User: The target is the Tse2 ADP-ribosyltransferase toxin domain-containing protein from Gammaproteobacteria.

Target sequence: MLTSAEIFISDYTELFLDLYRFGNASSPRFDHIRPMKDAIIQNRNGIKYILADGNGISAFSSVPSGKKGTWKLPKGTPLPQGVKLVIDKRPGRENHYMLAPNVTMKLSEFHALMDQVREHAQRIS

Starting minibinder: MSEREVREFERELKGMSLEELMATRLKYSDEVVDKLPRGSPDWLRAIFMIFIAVDFYNAKEAEQ

A model of the two together, with the target as the first chain:
């Protein structure tokens, strides 16, 4: 496990808890990466890369019930090699987690890894 | 990072534009990706600074 004071880049190979993500009726939006909010995307000779700076796709250990477009990743969901679970323990962020690239990689490669995770996602509302 | 270092960094970030905050994140991300040994003390410090800068960026963006 690699850590700063309150940020933990874990070595788990599967989720140890249920995680939730807001999306829409058809998708948890694991392919929607907003610059500066989610991760840095760089063009390198016409090819997009996602930088492994610890940031990635947010998910939460709890959400209000009844919110539409909510997706669950169950405990035990396997994490593909190349995806890390980042645990955010900063004050006010205790239910916040991220699925992040382990190394800088092509954005298309990260999307393919997240497609594997998406196969386990269950819409609950 | 000590609490003093964090407060000093946060003070600097408060005075930055969105463009400057993005540049700050990119600076530390470049160090993390290519220049610092993964897991070293300096690498871990840079990761923390990135997360602080992202928080300030998101807060300032929400004000606009």
């Amino acid at each position: 496990m690699l850590t700063s004071a309150e940020i933990f880049i874990s070595d788990y190979t599967e989720l140890f808890l249920d995680l939730y993500r807001f999306g829409n009726a058809s998708s948890p939006r694991f392919d929607h990466i907003r610059p500066m909010k989610d991760a840095i995307i760089q063009n390198r000779n016409g090819i997009k890369y996602i930088l492994a700076d610890g940031n990635g796709i947010s998910a939460f250990s709890s959400v209000p019930s009844g919110k539409k477009g909510t997706w669950k990743l169950p405990k035990g969901t396997p994490l593909p090699q190349g995806v890390k679970l980042v645990i955010d323990k900063r004050p006010g962020r205790e239910n916040h987690y991220m699925l992040a690239p382990n190394v800088t990689m092509k954005l298309s490669e990260f999307h393919a890894l997240m497609d594997q995770v998406r196969e386990h996602a269950q819409r609950i509302s | 990072m000590s609490e003093r270092e964090v407060r000093e960094f946060e003070r600097e970030l408060k005075g930055m534009s969105l463009e400057e905050l993005m540049a700050t994140r990119l600076k530390y991300s470049d160090e993390v990706v290519d220049k610092l040994p993964r897991g070293s003390p300096d690498w871990l410090r840079a990761i923390f600074m990135i997360f602080i800068a992202v928080d300030f960026y998101n807060a300032k963006e929400a004000e606009q």

Reply: Every structure and every effect described here comes from computational prediction rather than measurement.

User: What's the binding verdict on the binder mutation F51Y?

Reply: Probably unfavorable: weaker binding is predicted, with some doubt. F51, in helix 3, rests against target I7, G54, N55, R90 and M98. Tyrosine hydrogen-bonds to the G54 backbone but loses both the packing and the backbone hydrogen bond with R90, apparently a poor trade. The starting design remains the incumbent.

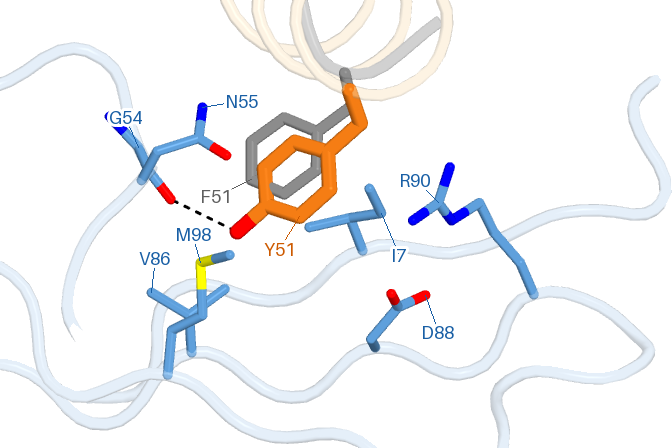
F51Y beside target I7, G54, N55, R90 and M98, with the old side chain gray, the new one orange and target residues blue. Here and below, any dashes link polar atoms that lie close in one sampled model; some don't hold up in repeat predictions, and the text doesn't count them.

User: Summarise the binding consequence of D55A.

Reply: Greatly reduced binding is predicted. D55, in helix 3, forms salt bridges with target R90 and R93. Alanine cannot pair with these arginines, which likely explains why the mutant has no reliable docked position.

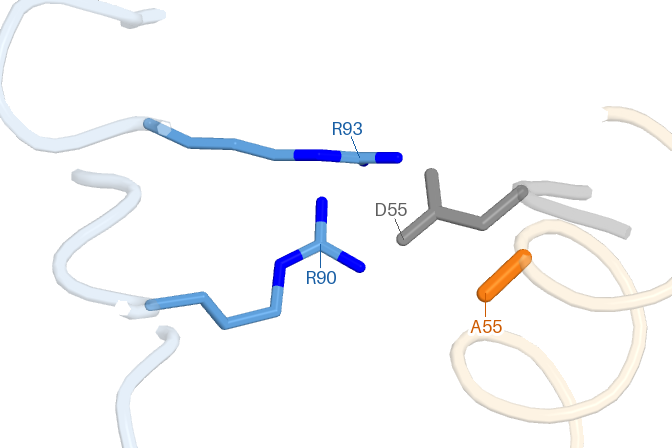
D55A with target R90 and R93.

User: Classify the effect of I47M on binding as increased, decreased or unchanged.

Reply: Decreased, in the prediction. Both side chains touch target D53 from helix 3, but binder R25 loses its packing against target M36. Flexible methionine may support the neighboring structure less well than branched isoleucine.

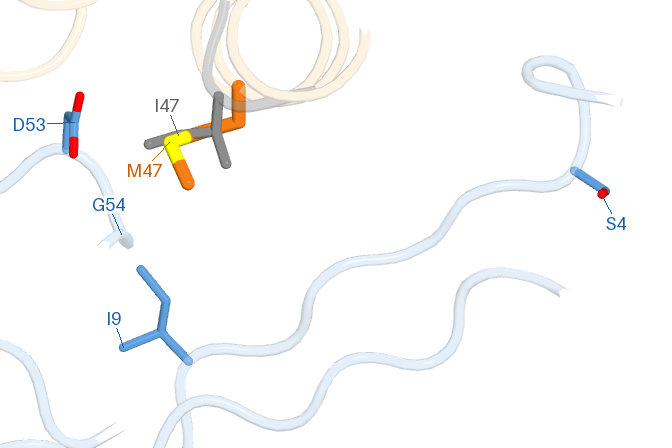
I47M near target S4, I9, D53 and G54.

User: What's the verdict on R38E?

Reply: Unfavorable: binding is predicted to weaken. From a binder loop, R38 touches target L2 and hydrogen-bonds to target N102. Glutamate keeps only the L2 contact, suggesting that arginine's reach and hydrogen-bond donors matter.

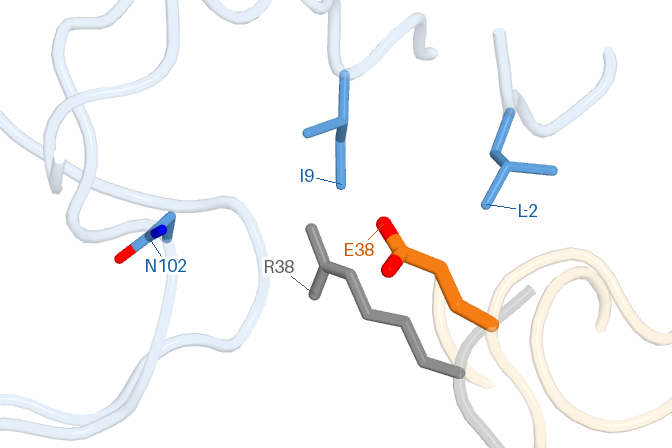
R38E with target L2, I9 and N102.

User: Summarise what L21Y, R25M, R38K and I50M do together.

Reply: They sharply reduce predicted binding, leaving no dependable pose. In the incumbent, L21 in helix 2 only grazes target M36, R38 reaches target N102, and I50 in helix 3 meets target D53. R25, in helix 2, forms a salt bridge with D53 that methionine cannot make. That loss is a plausible cause, but the mutant cannot separate the mutations.

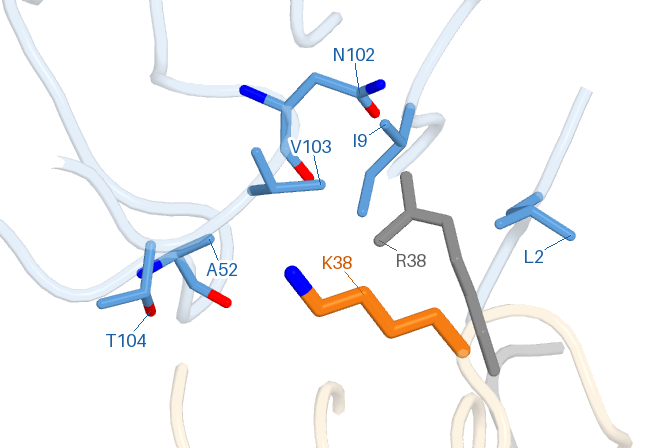
R38K overlaid on the incumbent's pose, near target L2, I9 and N102.

User: Is binding increased, decreased or unchanged with Y57F?

Reply: Predicted binding is decreased. Y57, in helix 3, lies against target M36, whereas phenylalanine has no persistent target contact. M36 gains binder L26 as a partner but loses its packing with binder R25. The hydroxyl may help position the ring, although it shows no hydrogen bond to the target.

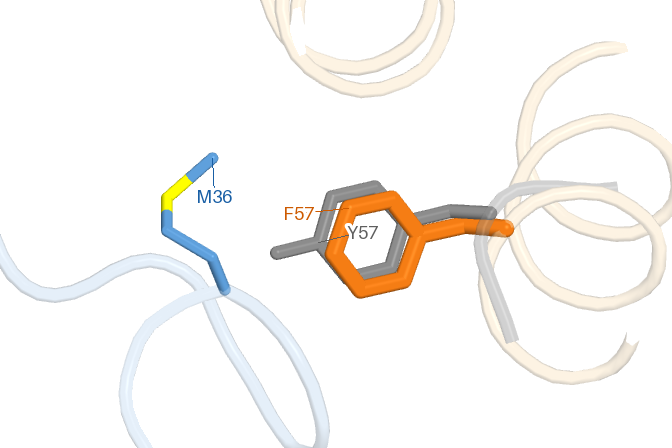
Y57F beside target M36.

User: What's the verdict on F51W?

Reply: Very unfavorable: much weaker binding is expected, and the mutant cannot be placed with confidence. The space that phenylalanine fills among target I7, G54, N55, R90 and M98 seems unable to accommodate the larger indole ring.

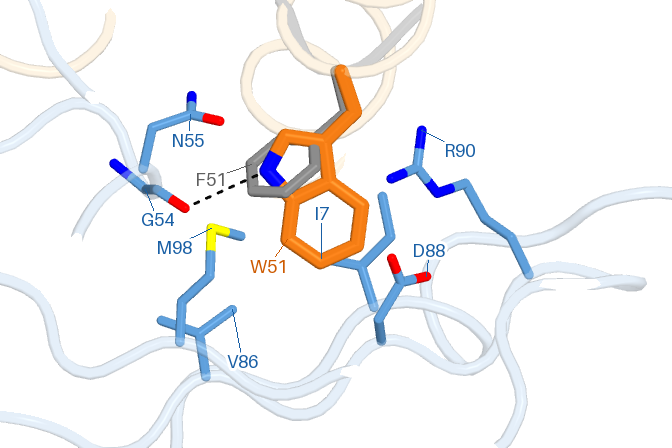
F51W among target I7, G54, N55, V86, R90 and M98.

User: Summarise the consequence of I50L.

Reply: Modelled binding is greatly reduced. Leucine still touches target D53, but the binder shifts. Its R25 loses the D53 salt bridge and the contact with target I40, and its I47 also leaves D53. Moving the side-chain branch one carbon outward seems enough to disturb the fit around this aspartate.

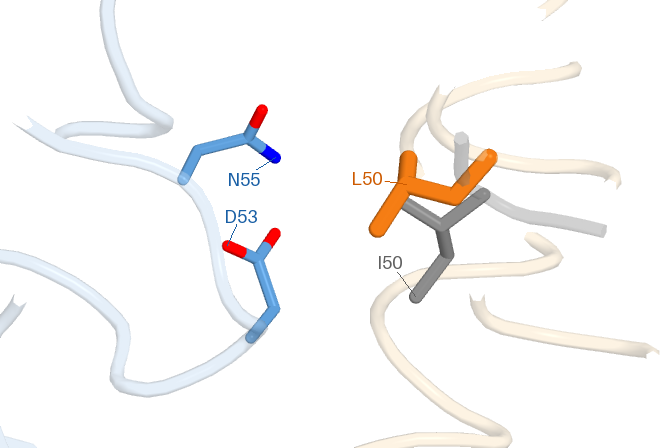
I50L with target D53 and N55.

User: How would you classify R25Y?

Reply: Predicted binding is strongly decreased, with no trustworthy pose. R25 lays its chain against target M36 and I40, hydrogen-bonds to the M36 backbone and pairs with target D53. A rigid, uncharged tyrosine presumably cannot combine those roles.

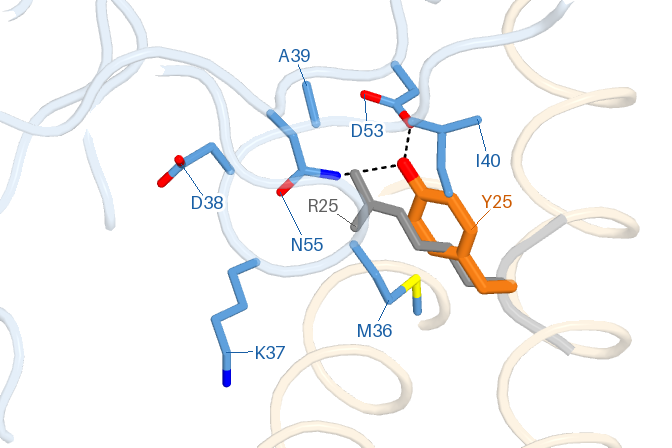
R25Y near target M36, I40 and D53.

User: What's the verdict on F48L?

Reply: Favorable: stronger binding is predicted. In helix 3, F48 touches target S4, while leucine lies against target R90 instead. Binder I47 moves from target D53 to target I7, and binder F51 gives up its backbone hydrogen bond to R90. The smaller side chain may let the helix settle into better hydrophobic contact. This mutant becomes the incumbent.

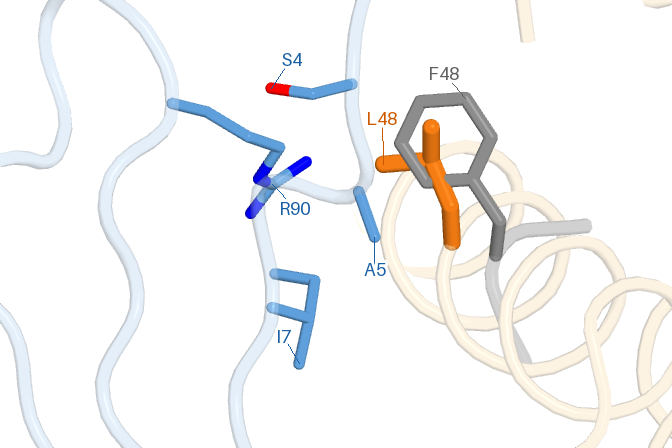
F48L with target S4, A5, I7 and R90.

User: Summarise the consequence of F51Y on this background.

Reply: Greatly reduced binding is predicted. Tyrosine retains the packing against target I7, G54, N55, R90 and M98, and adds hydrogen bonds involving G54 and R90. The contacts therefore don't explain the drop, nor can the earlier loss of R90 be the whole story. Burying a hydroxyl here may cost more than its bonding repays.

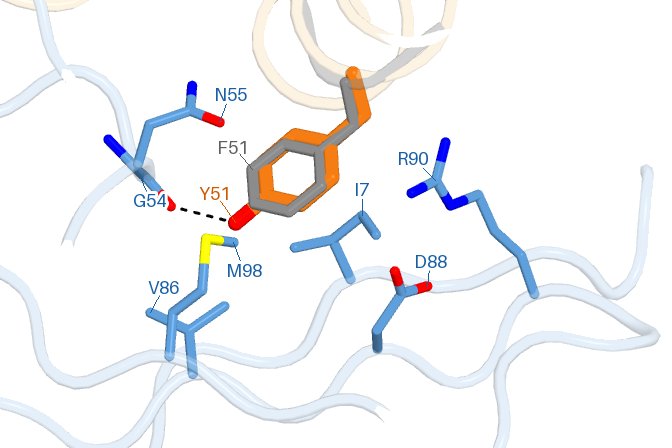
F51Y among target I7, G54, N55, R90 and M98.

User: Does R38T increase binding, decrease it or leave it unchanged?

Reply: It decreases predicted binding. R38 hydrogen-bonds to target N102, while threonine makes no lasting contact with the target. Like glutamate, it is probably too short to do arginine's job from this loop.

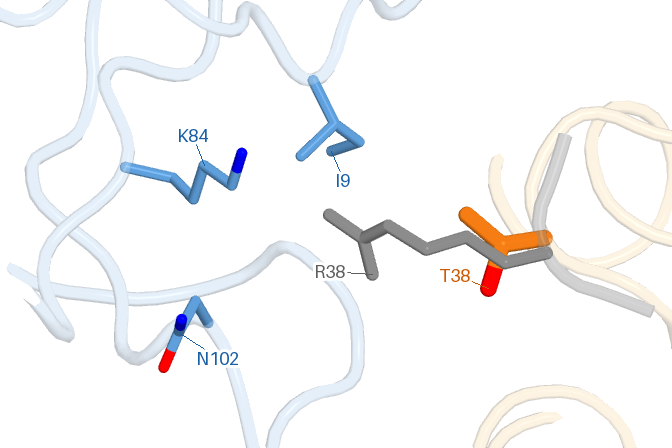
R38T near target I9, K84 and N102.

User: What's the verdict on E3K, M22Q, I50T and N58K together?

Reply: Favorable: binding is predicted to strengthen. In helix 1, K3 drops the contacts E3 has with target M1. In helix 2, Q22 touches target M36 as methionine does. In helix 3, T50 exchanges packing on target D53 for a hydrogen bond to target N55, and K58 leans on target K37, though close to the like charge of target R34.

Elsewhere, binder V33 meets D53, W43 meets target L2, and R38 adds a bond to the target N102 backbone. Binder R25 loses its bond to the M36 backbone, and F51 its packing on target R90. Threonine plausibly suits its polar surroundings, but this mutant credits no single mutation. All four enter the incumbent.

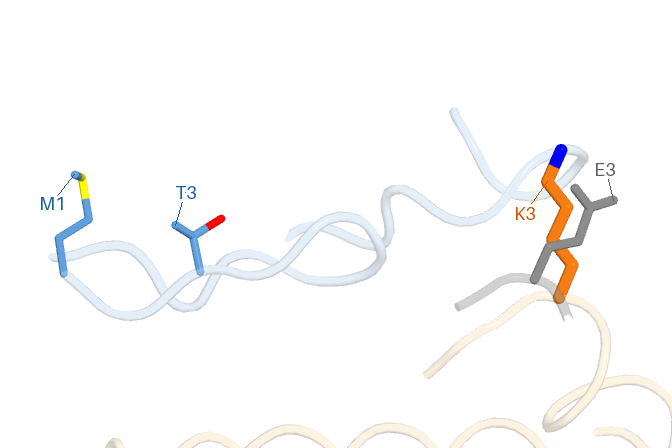
E3K with target M1 and T3.

User: Summarise the consequence of R25I.

Reply: Binding is expected to be greatly reduced, and no convincing pose emerges. Isoleucine is hydrophobic enough for target M36 and I40, but like tyrosine it lacks a charge for target D53. The salt bridge looks central to this position.

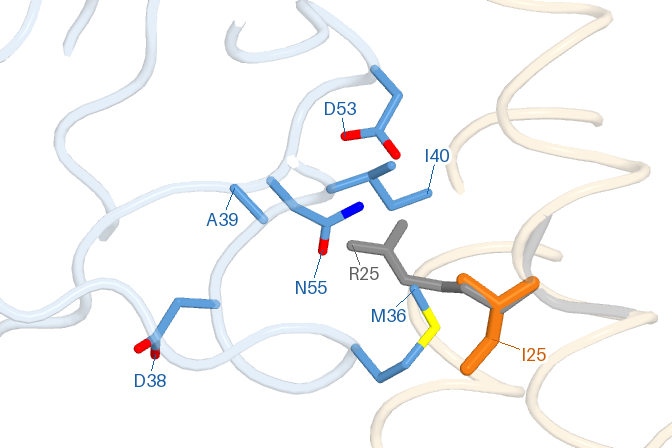
R25I overlaid on the incumbent's pose, near target M36, I40 and D53.

User: Classify the reversion Q22M.

Reply: Predicted binding is decreased. Either residue touches target M36, and binder R25 even regains its hydrogen bond to that residue's backbone, so the contacts offer no explanation. The reversion does isolate position 22, showing that glutamine is preferred on this background.

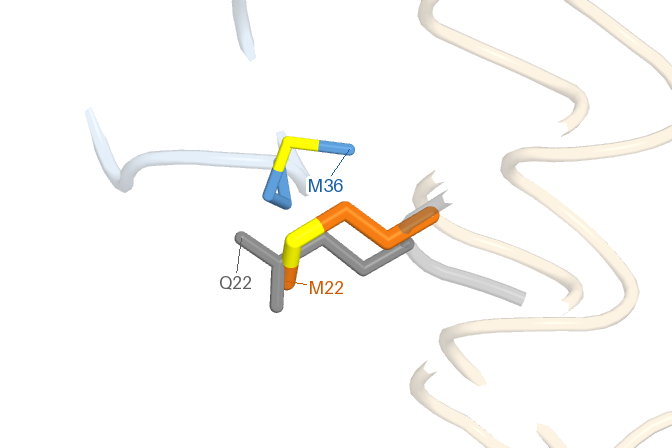
Q22M beside target M36.

User: What's the verdict on F51Y in the current incumbent?

Reply: Very unfavorable: far weaker binding is predicted, without a reliable pose. F51 now nestles against target I7, G54, N55, V86 and M98. Across backgrounds, this largely nonpolar site appears to resist any enlargement of the ring.

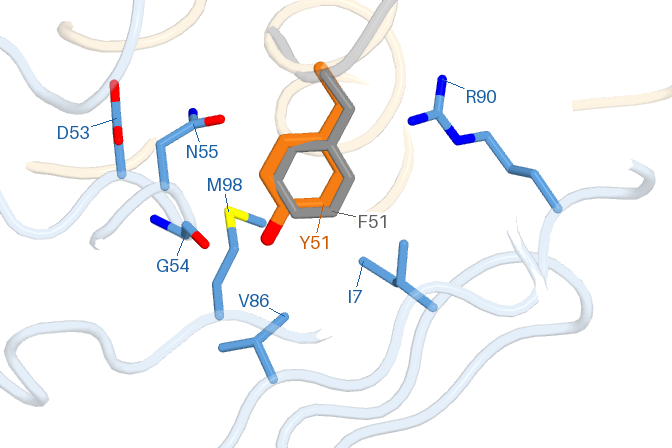
F51Y overlaid on the incumbent's pose, among target I7, G54, N55, V86 and M98.

User: Summarise the combined consequence of R25Q, L26A, R38Q and F51Q.

Reply: Predicted binding is greatly reduced, and the docking becomes uncertain. The mutations remove the charge facing target D53, trim the helix 2 leucine lying on target M36 and I40, shorten the arm reaching target N102, and put a polar amide beside target I7, V86 and M98. Any of these could contribute.

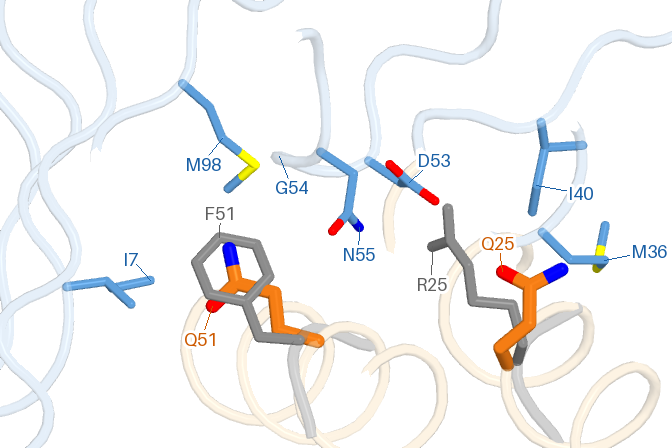
F51Q and R25Q overlaid on the incumbent's pose, with target I7, M36, I40, D53 and M98.

User: Is binding increased, decreased or unchanged with the binder's L36N?

Reply: Increased, according to the prediction. Neither residue at this loop position keeps a regular contact with the target. Binder R25 recovers its hydrogen bond to the target M36 backbone, but it does so with Q22M too, so that alone is no explanation. Asparagine may favor a useful loop shape. L36N joins the incumbent.

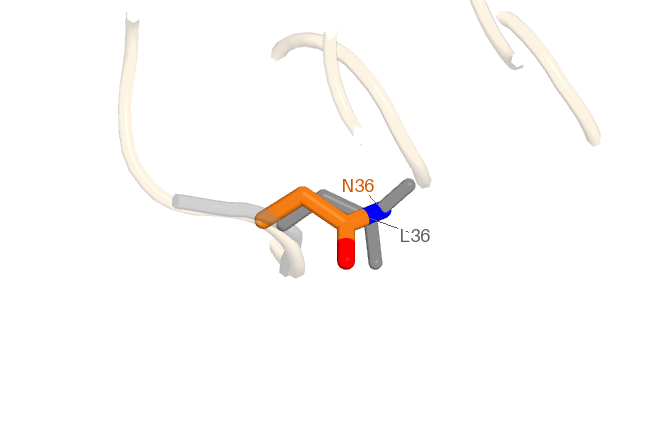
L36N, with no target residue near enough to draw.

User: What's the verdict on L26K, G39A, L48I and T50S together?

Reply: Very unfavorable: much weaker binding is predicted, with no credible placement. L26K brings a charge to target M36 and I40, and G39A restricts a loop residue that skims target L2. L48I reshapes the side chain against target E6 and R90, while T50S removes a methyl from the partner of target N55. Their separate effects are unknown, and the incumbent stays.

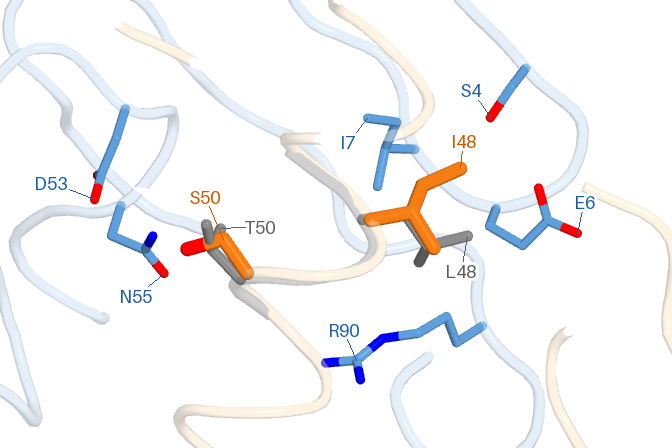
L48I and T50S overlaid on the incumbent's pose, near target E6, D53, N55 and R90.

User: Which design comes out best overall?

Reply: The one carrying E3K, M22Q, L36N, F48L, I50T and N58K. It is predicted to bind far better than the starting design, with a confidently modelled interface.

Its sequence: MSKREVREFERELKGMSLEELQATRLKYSDEVVDKNPRGSPDWLRAILMTFIAVDFYKAKEAEQ

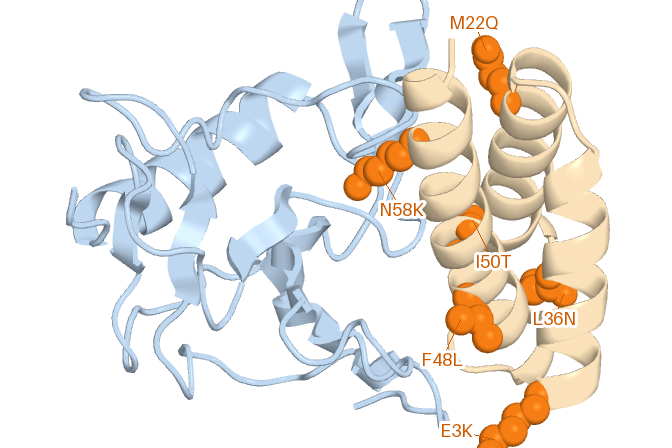
The final complex, with the target pale blue, the binder pale orange and side chains that differ from the start as orange spheres.

User: What does this target want from a binder?

Reply: The predictions favor a snug aromatic contact flanked by charge pairs. Binder position 51 wants phenylalanine against target I7, V86 and M98. Position 25 wants arginine, pairing with target D53 while lying across M36 and I40, and position 55 wants a negative charge for target R90 and R93.

Around these, the predictions favor binder R38 reaching target N102, Y57 and Q22 against target M36, I47 near target I7, and leucine over phenylalanine at 48, beside target R90. Asparagine is preferred at binder position 36 despite lacking steady target contact. T50 offers a hydrogen bond to target N55, though its benefit, like that of K3 and K58, is never isolated.

They argue against tyrosine or tryptophan at 51, uncharged replacements at 25 or 55, shorter side chains at 38, methionine at 47 and leucine at 50. An extra hydrogen bond is no guarantee of better predicted binding when the side chain fits its surroundings poorly.